Antibody Fv substitutions against a Corynebacterium DUF2190 domain-containing protein

Target sequence: MSAINIVTERGPRTFKAVKDIKGGQIVMAGDGGVEPATADAEKVIGVAITDGGPQTAPEDNNLVVQKPEHVAVAYSGMEVYLETTAQLTFGDKVGADAEGKAKAYSAGSVVGVVTDQAPSATRALVRLD

Starting Fv: VH: QVQLVETGGGLVQPGGSLRLSCEASEITISEYLMTWVRQAPGKGLEWVSLILDPEHTALSDSLKGRFTVSRDNSKNTMNLEMNSLRAGDTAVYYCARRNFRLGNALDVWGQGTTVTVSS VL: AIQLTQSPSSLSASVGDRVTITCQATHDIDSDLNWYQQKPGKAPKLLIYDASRLHTGVPSRFSGSGFGTTFTFTISSLQPEDIATYFCHQEDSYMDIFGPGTKVEIK

The target was a DUF2190 domain-containing protein from Corynebacterium. Numbering is sequential along each chain. Antibody residues are marked heavy or light, and unmarked residues belong to the target. All structures and binding effects described here were computed, and none has been tested experimentally.

The site had a nonpolar patch, formed by I49, A72, M78 and V80, flanked by charged residues. In the starting design, heavy L33 and heavy F100 covered this patch, heavy D53 and heavy H56 met T14, and heavy R101 lay against E79. Light D50 formed a salt bridge with R123, while light R53 sat near the like charge of R123 and light D92 near that of D51.

The first design combined heavy F100Y in CDR-H3 with light Y94W in CDR-L3. The phenylalanine had rested on I49, M78 and V80, and the tyrosine had touched T50 and P68 and hydrogen-bonded to the H70 backbone. The pair was predicted to strengthen binding, and this design became the incumbent. Heavy Y100 contacted P12, I49 and M78 and made a backbone-to-backbone hydrogen bond with Y81, while light W94 lay along Q66, K67 and P68. Light D32 also paired with R123, and light R53 settled against Y81. The larger aromatics may have seated both chains better, though neither substitution was isolated.

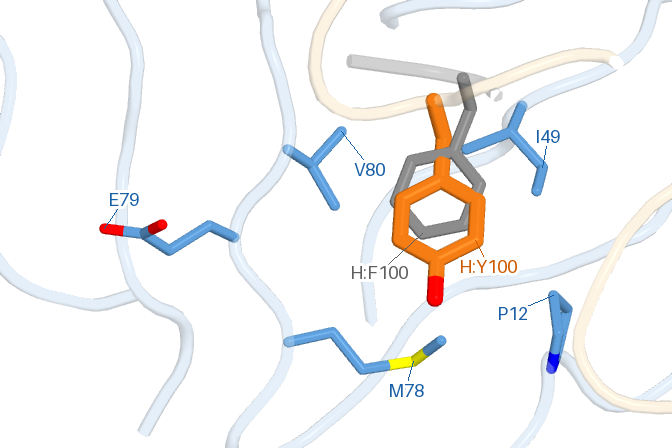
Heavy F100Y, with the old side chain gray, the new one orange, and target P12, I49, M78, E79 and V80 blue. Only one of the repeated predictions is pictured each time, with dashes for its possible hydrogen bonds; the text follows the consensus of the predictions, so the two can differ.

Light R53K changed a CDR-L2 arginine that lay against Y81, hydrogen-bonded to it and to the A118 backbone, and formed a salt bridge with D116. The result was a large predicted loss. No reliable complex emerged. Since lysine keeps the charge, the arginine's branched head, able to reach several partners at once, was probably what mattered.

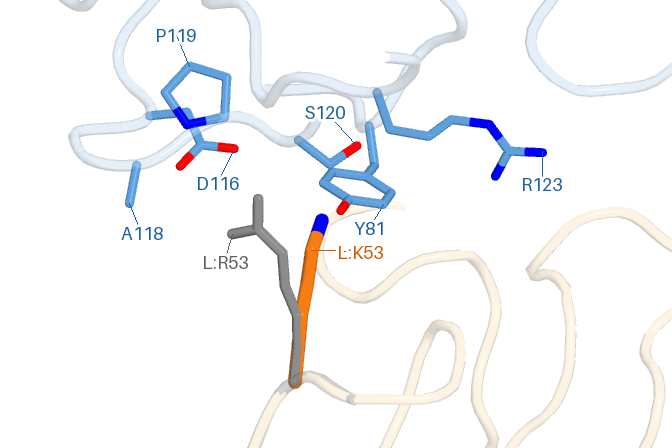
Light R53K laid onto the incumbent's pose, near Y81, D116 and A118.

The next design joined heavy Y100F, light R53K and light W94P. The tyrosine had touched P12, I49 and M78; the arginine Y81, D116 and A118; and the tryptophan Q66 through P68. It was predicted to bind far more weakly, and its placement was uncertain. Light R53K had been damaging alone, so little could be concluded about the other two.

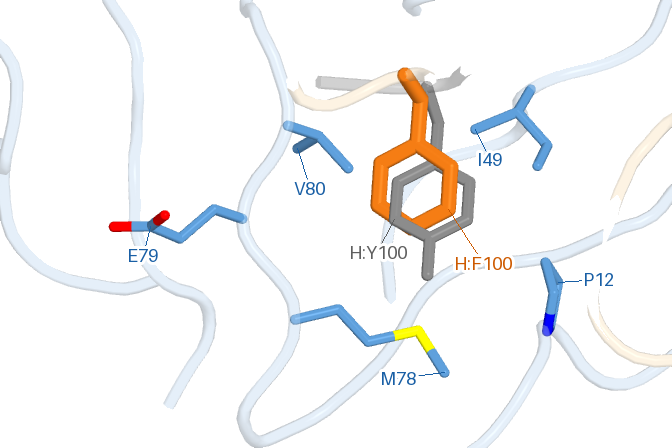
Heavy Y100F beside P12, I49, M78 and V80.

Heavy Y100D put aspartate in place of the ring lying on P12, I49 and M78. This was predicted to weaken binding greatly. The model found no convincing arrangement, plausibly because a short, charged side chain covers a nonpolar patch poorly and is costly to remove from water.

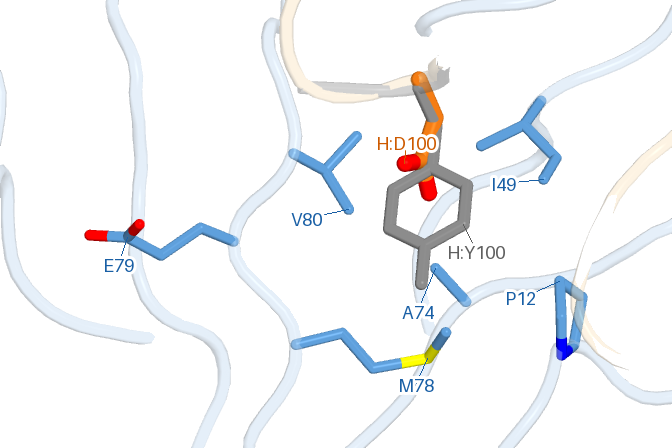
Heavy Y100D laid onto the incumbent's pose, among P12, I49, A74 and M78.

Heavy R101V replaced the neighboring arginine, which leaned on E79 and formed a salt bridge with it. By the score this design was far inferior, and its docking was unresolved. Valine has neither the reach nor the charge to engage E79 similarly, which may explain the loss.

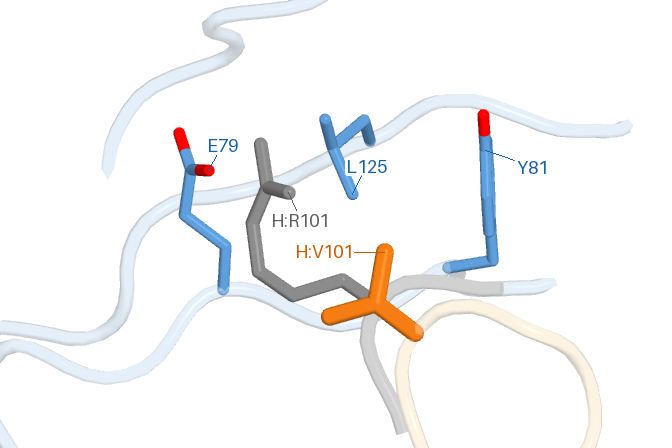
Heavy R101V near E79, Y81 and L125.

Heavy T57A, light D30S and light E91S came together. Light D30 had sat near the like charge of E83, while the other two had no persistent target contact. The design was predicted to bind more tightly, and all three substitutions were carried forward. Light S30 only grazed E83 and R123, but light S31 gained a hydrogen bond to R123 and light S93 one to D51, and light D92 shifted from D51 toward G23. Shedding negative charge near acidic target residues was a plausible benefit, although the individual contributions were not separated.

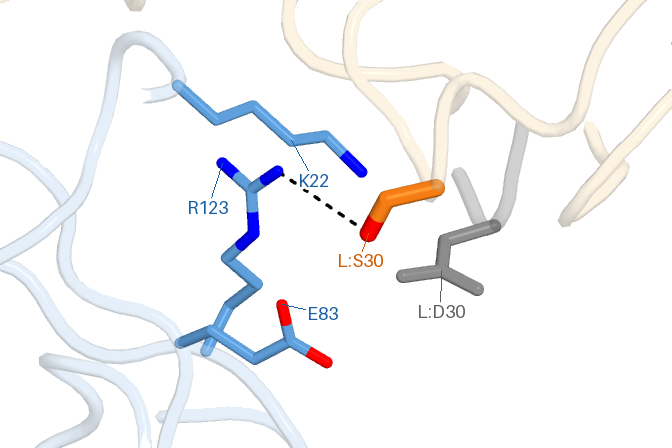
Light D30S beside K22, E83 and R123.

On this incumbent, heavy Y100S was paired with light D50E. The tyrosine had been resting on M78 and V80, and the aspartate had formed a salt bridge with R123. A large predicted loss followed, with no dependable pose. Serine may have left the patch uncovered, or the longer glutamate may have misplaced its charge.

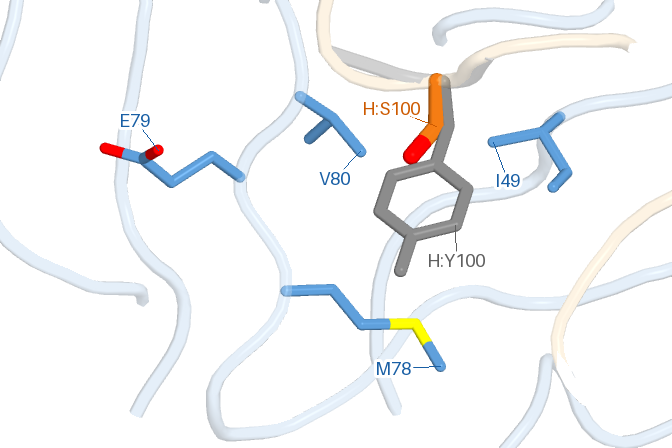
Heavy Y100S laid onto the incumbent's pose, near I49, M78 and V80.

Another design carried heavy L33I, heavy R101E and light D92H. The leucine had touched I49 and A72, the arginine had paired with E79, and the aspartate had lain against G23. It was far inferior by the score and could not be placed reliably. Repulsion between the new glutamate and E79 was a likely contributor, though the other substitutions could also have hurt.

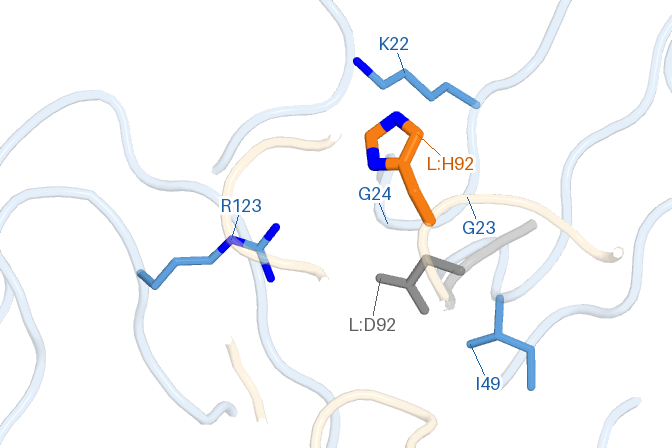
Light D92H laid onto the incumbent's pose, near K22, G23 and G24.

Light D50R and light R53K altered both the salt bridge to R123 and the arginine that held Y81 and D116. Together they were predicted to weaken binding severely. The binding mode was left undefined. A positive charge facing R123 probably added to the cost already seen for the lysine.

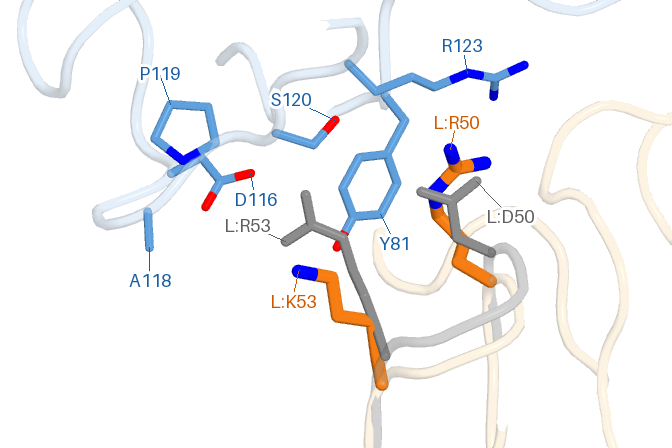
Light D50R and light R53K with Y81, D116 and R123.

Heavy R98H accompanied the framework substitution light Y49S. The arginine had only brushed I49 and T50, and the tyrosine had rested against Y81. This design was predicted to bind much more weakly and gave no trustworthy complex. Lost aromatic contact or a change in CDR-H3 shape could have been responsible.

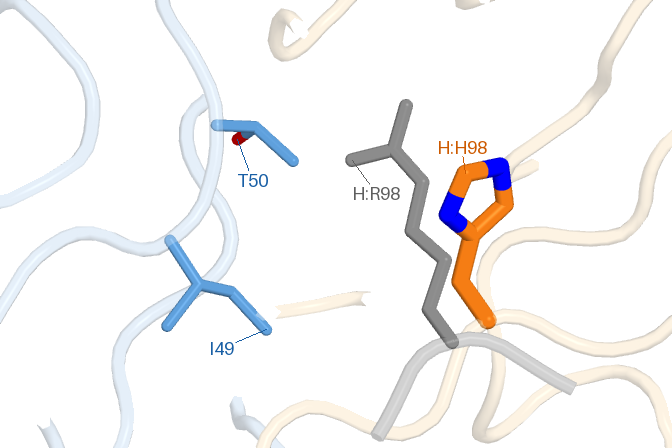
Heavy R98H beside I49 and T50.

Heavy L102F enlarged a CDR-H3 residue that made only glancing contact with Y81. The predicted loss was large, and the Fv found no settled position. So slight an original contact did not explain the result.

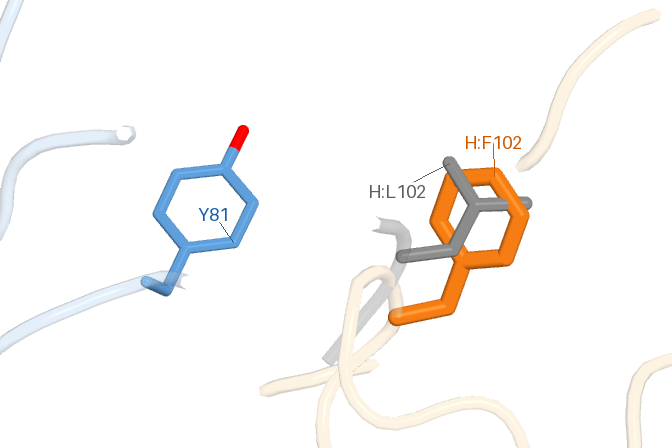
Heavy L102F next to Y81.

Light D32P exchanged a CDR-L1 aspartate, salt-bridged to R123, for proline. It brought a large predicted gain and entered the incumbent. The proline lay against R123, and although light S31 lost its hydrogen bond there, heavy E31, heavy L52 and heavy Y100 gained contact with R10, A72 and P12, respectively. Proline restricts the backbone, so it may have held the loop in a shape that suited the whole interface, while light D50 still supplied a countercharge for R123.

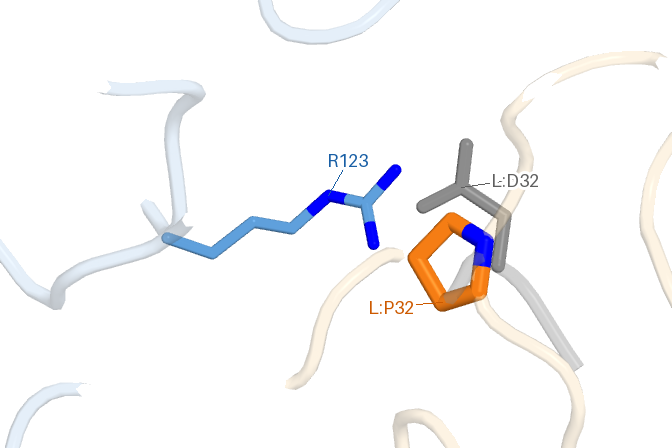
Light D32P next to R123.

Heavy H56T, light P32Q and light W94S were then combined. The histidine had touched T14 and H70, the proline R123, and the tryptophan T50, P68 and the D51 backbone. The score placed this design far below the incumbent. In a shifted pose, heavy T56 kept both neighbors and added V71, light Q32 hydrogen-bonded to the G23 backbone, and light S94 met D51 and P68. Heavy Y100, however, lost P12, I49 and its backbone bond to Y81, suggesting that new contacts at the edges could not offset a disturbed center.

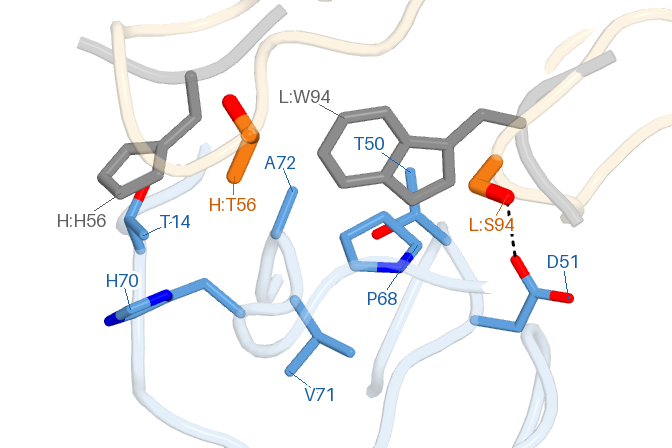
Light W94S and heavy H56T with T14, T50, D51, P68 and H70.

Light Y49L replaced the framework ring that lay against Y81. This was predicted to weaken binding. Leucine still touched Y81, but the pose moved: heavy L33 and heavy L52 left A72, and heavy D53 lost its hydrogen bond to T14, despite new contacts nearby. The flat ring probably helped set the angle at which the Fv met the target.

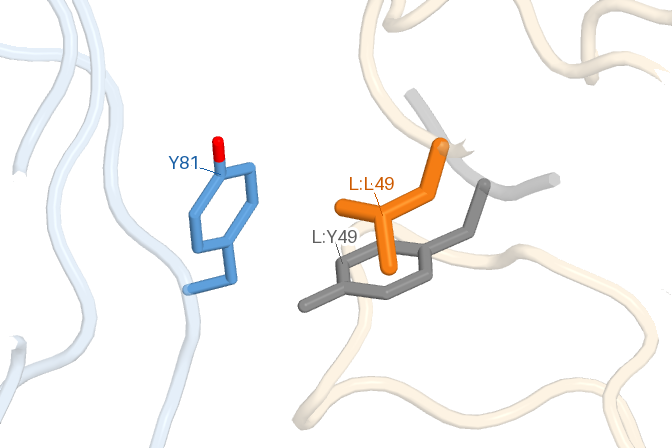
Light Y49L next to Y81.

Light R53K was tried on the proline-containing incumbent, where the arginine engaged Y81, D116 and the A118 backbone. The design was predicted to bind more weakly, though the drop was smaller than before. Lysine stayed against Y81 and bonded to A118, but lacked the D116 salt bridge and the Y81 hydrogen bond, and light Y49 lost contact with Y81. This supported the inference that charge alone could not replace arginine's geometry.

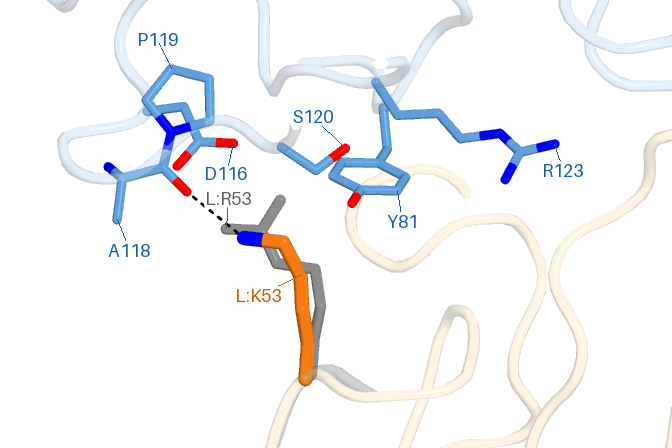
Light R53K among Y81, D116 and A118.

Heavy H56F, heavy Y100F and light P32S changed the histidine on T14 and H70, the tyrosine on P12, I49 and M78, and the proline on R123. The outcome was a large predicted loss, without a credible bound structure. A looser CDR-L1 or the removal of polar groups from the heavy-chain rings might have contributed, but the effects could not be separated.

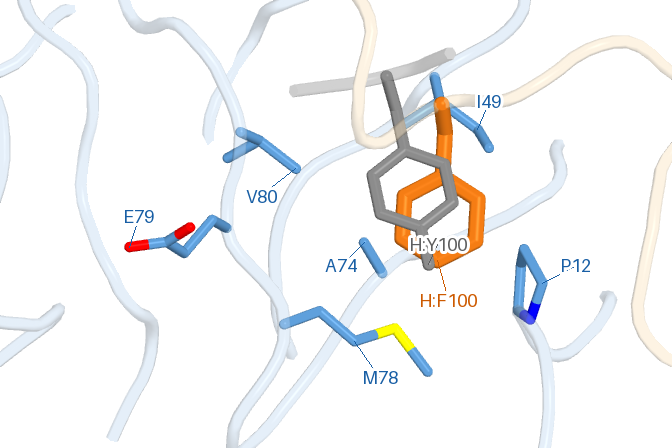
Heavy Y100F among P12, I49, A74 and M78.

The best design overall was the incumbent established by light D32P, which also carried heavy T57A, heavy F100Y, light D30S, light E91S and light Y94W. It was predicted to bind far more tightly than the start.

Final Fv: VH: QVQLVETGGGLVQPGGSLRLSCEASEITISEYLMTWVRQAPGKGLEWVSLILDPEHAALSDSLKGRFTVSRDNSKNTMNLEMNSLRAGDTAVYYCARRNYRLGNALDVWGQGTTVTVSS VL: AIQLTQSPSSLSASVGDRVTITCQATHDISSPLNWYQQKPGKAPKLLIYDASRLHTGVPSRFSGSGFGTTFTFTISSLQPEDIATYFCHQSDSWMDIFGPGTKVEIK

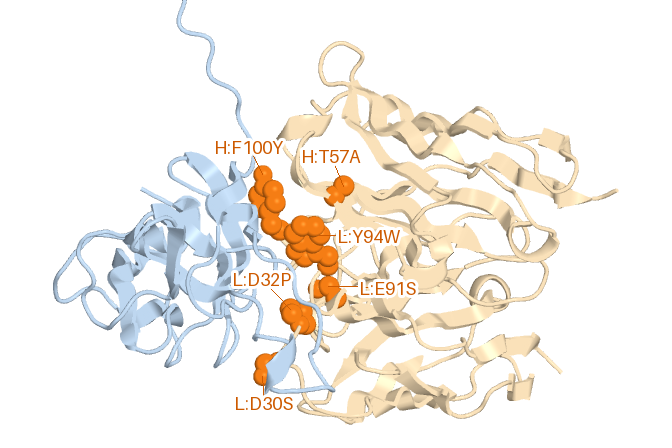
The final complex, with the target pale blue, the Fv pale orange, and side chains that differ from the start as orange spheres.

The predictions favored an aromatic residue at heavy 100, with tyrosine covering P12, I49 and M78 in the best design, supported by heavy L33 and heavy L52 on A72 and a long arginine at heavy 101 against E79. Around Y81 they favored tyrosine at light 49 and arginine at light 53, which also reached D116. At R123, the preferred arrangement was aspartate at light 50 with proline at light 32, the only gain traced to a single substitution. Tryptophan at light 94, serines at light 30 and 91, and histidine at heavy 56 belonged to the best design but, like light D50, were varied only in combinations. The predictions argued against small or acidic residues at heavy 100 and 101, phenylalanine at heavy 102, and even the mild-looking exchanges to leucine at light 49 and lysine at light 53.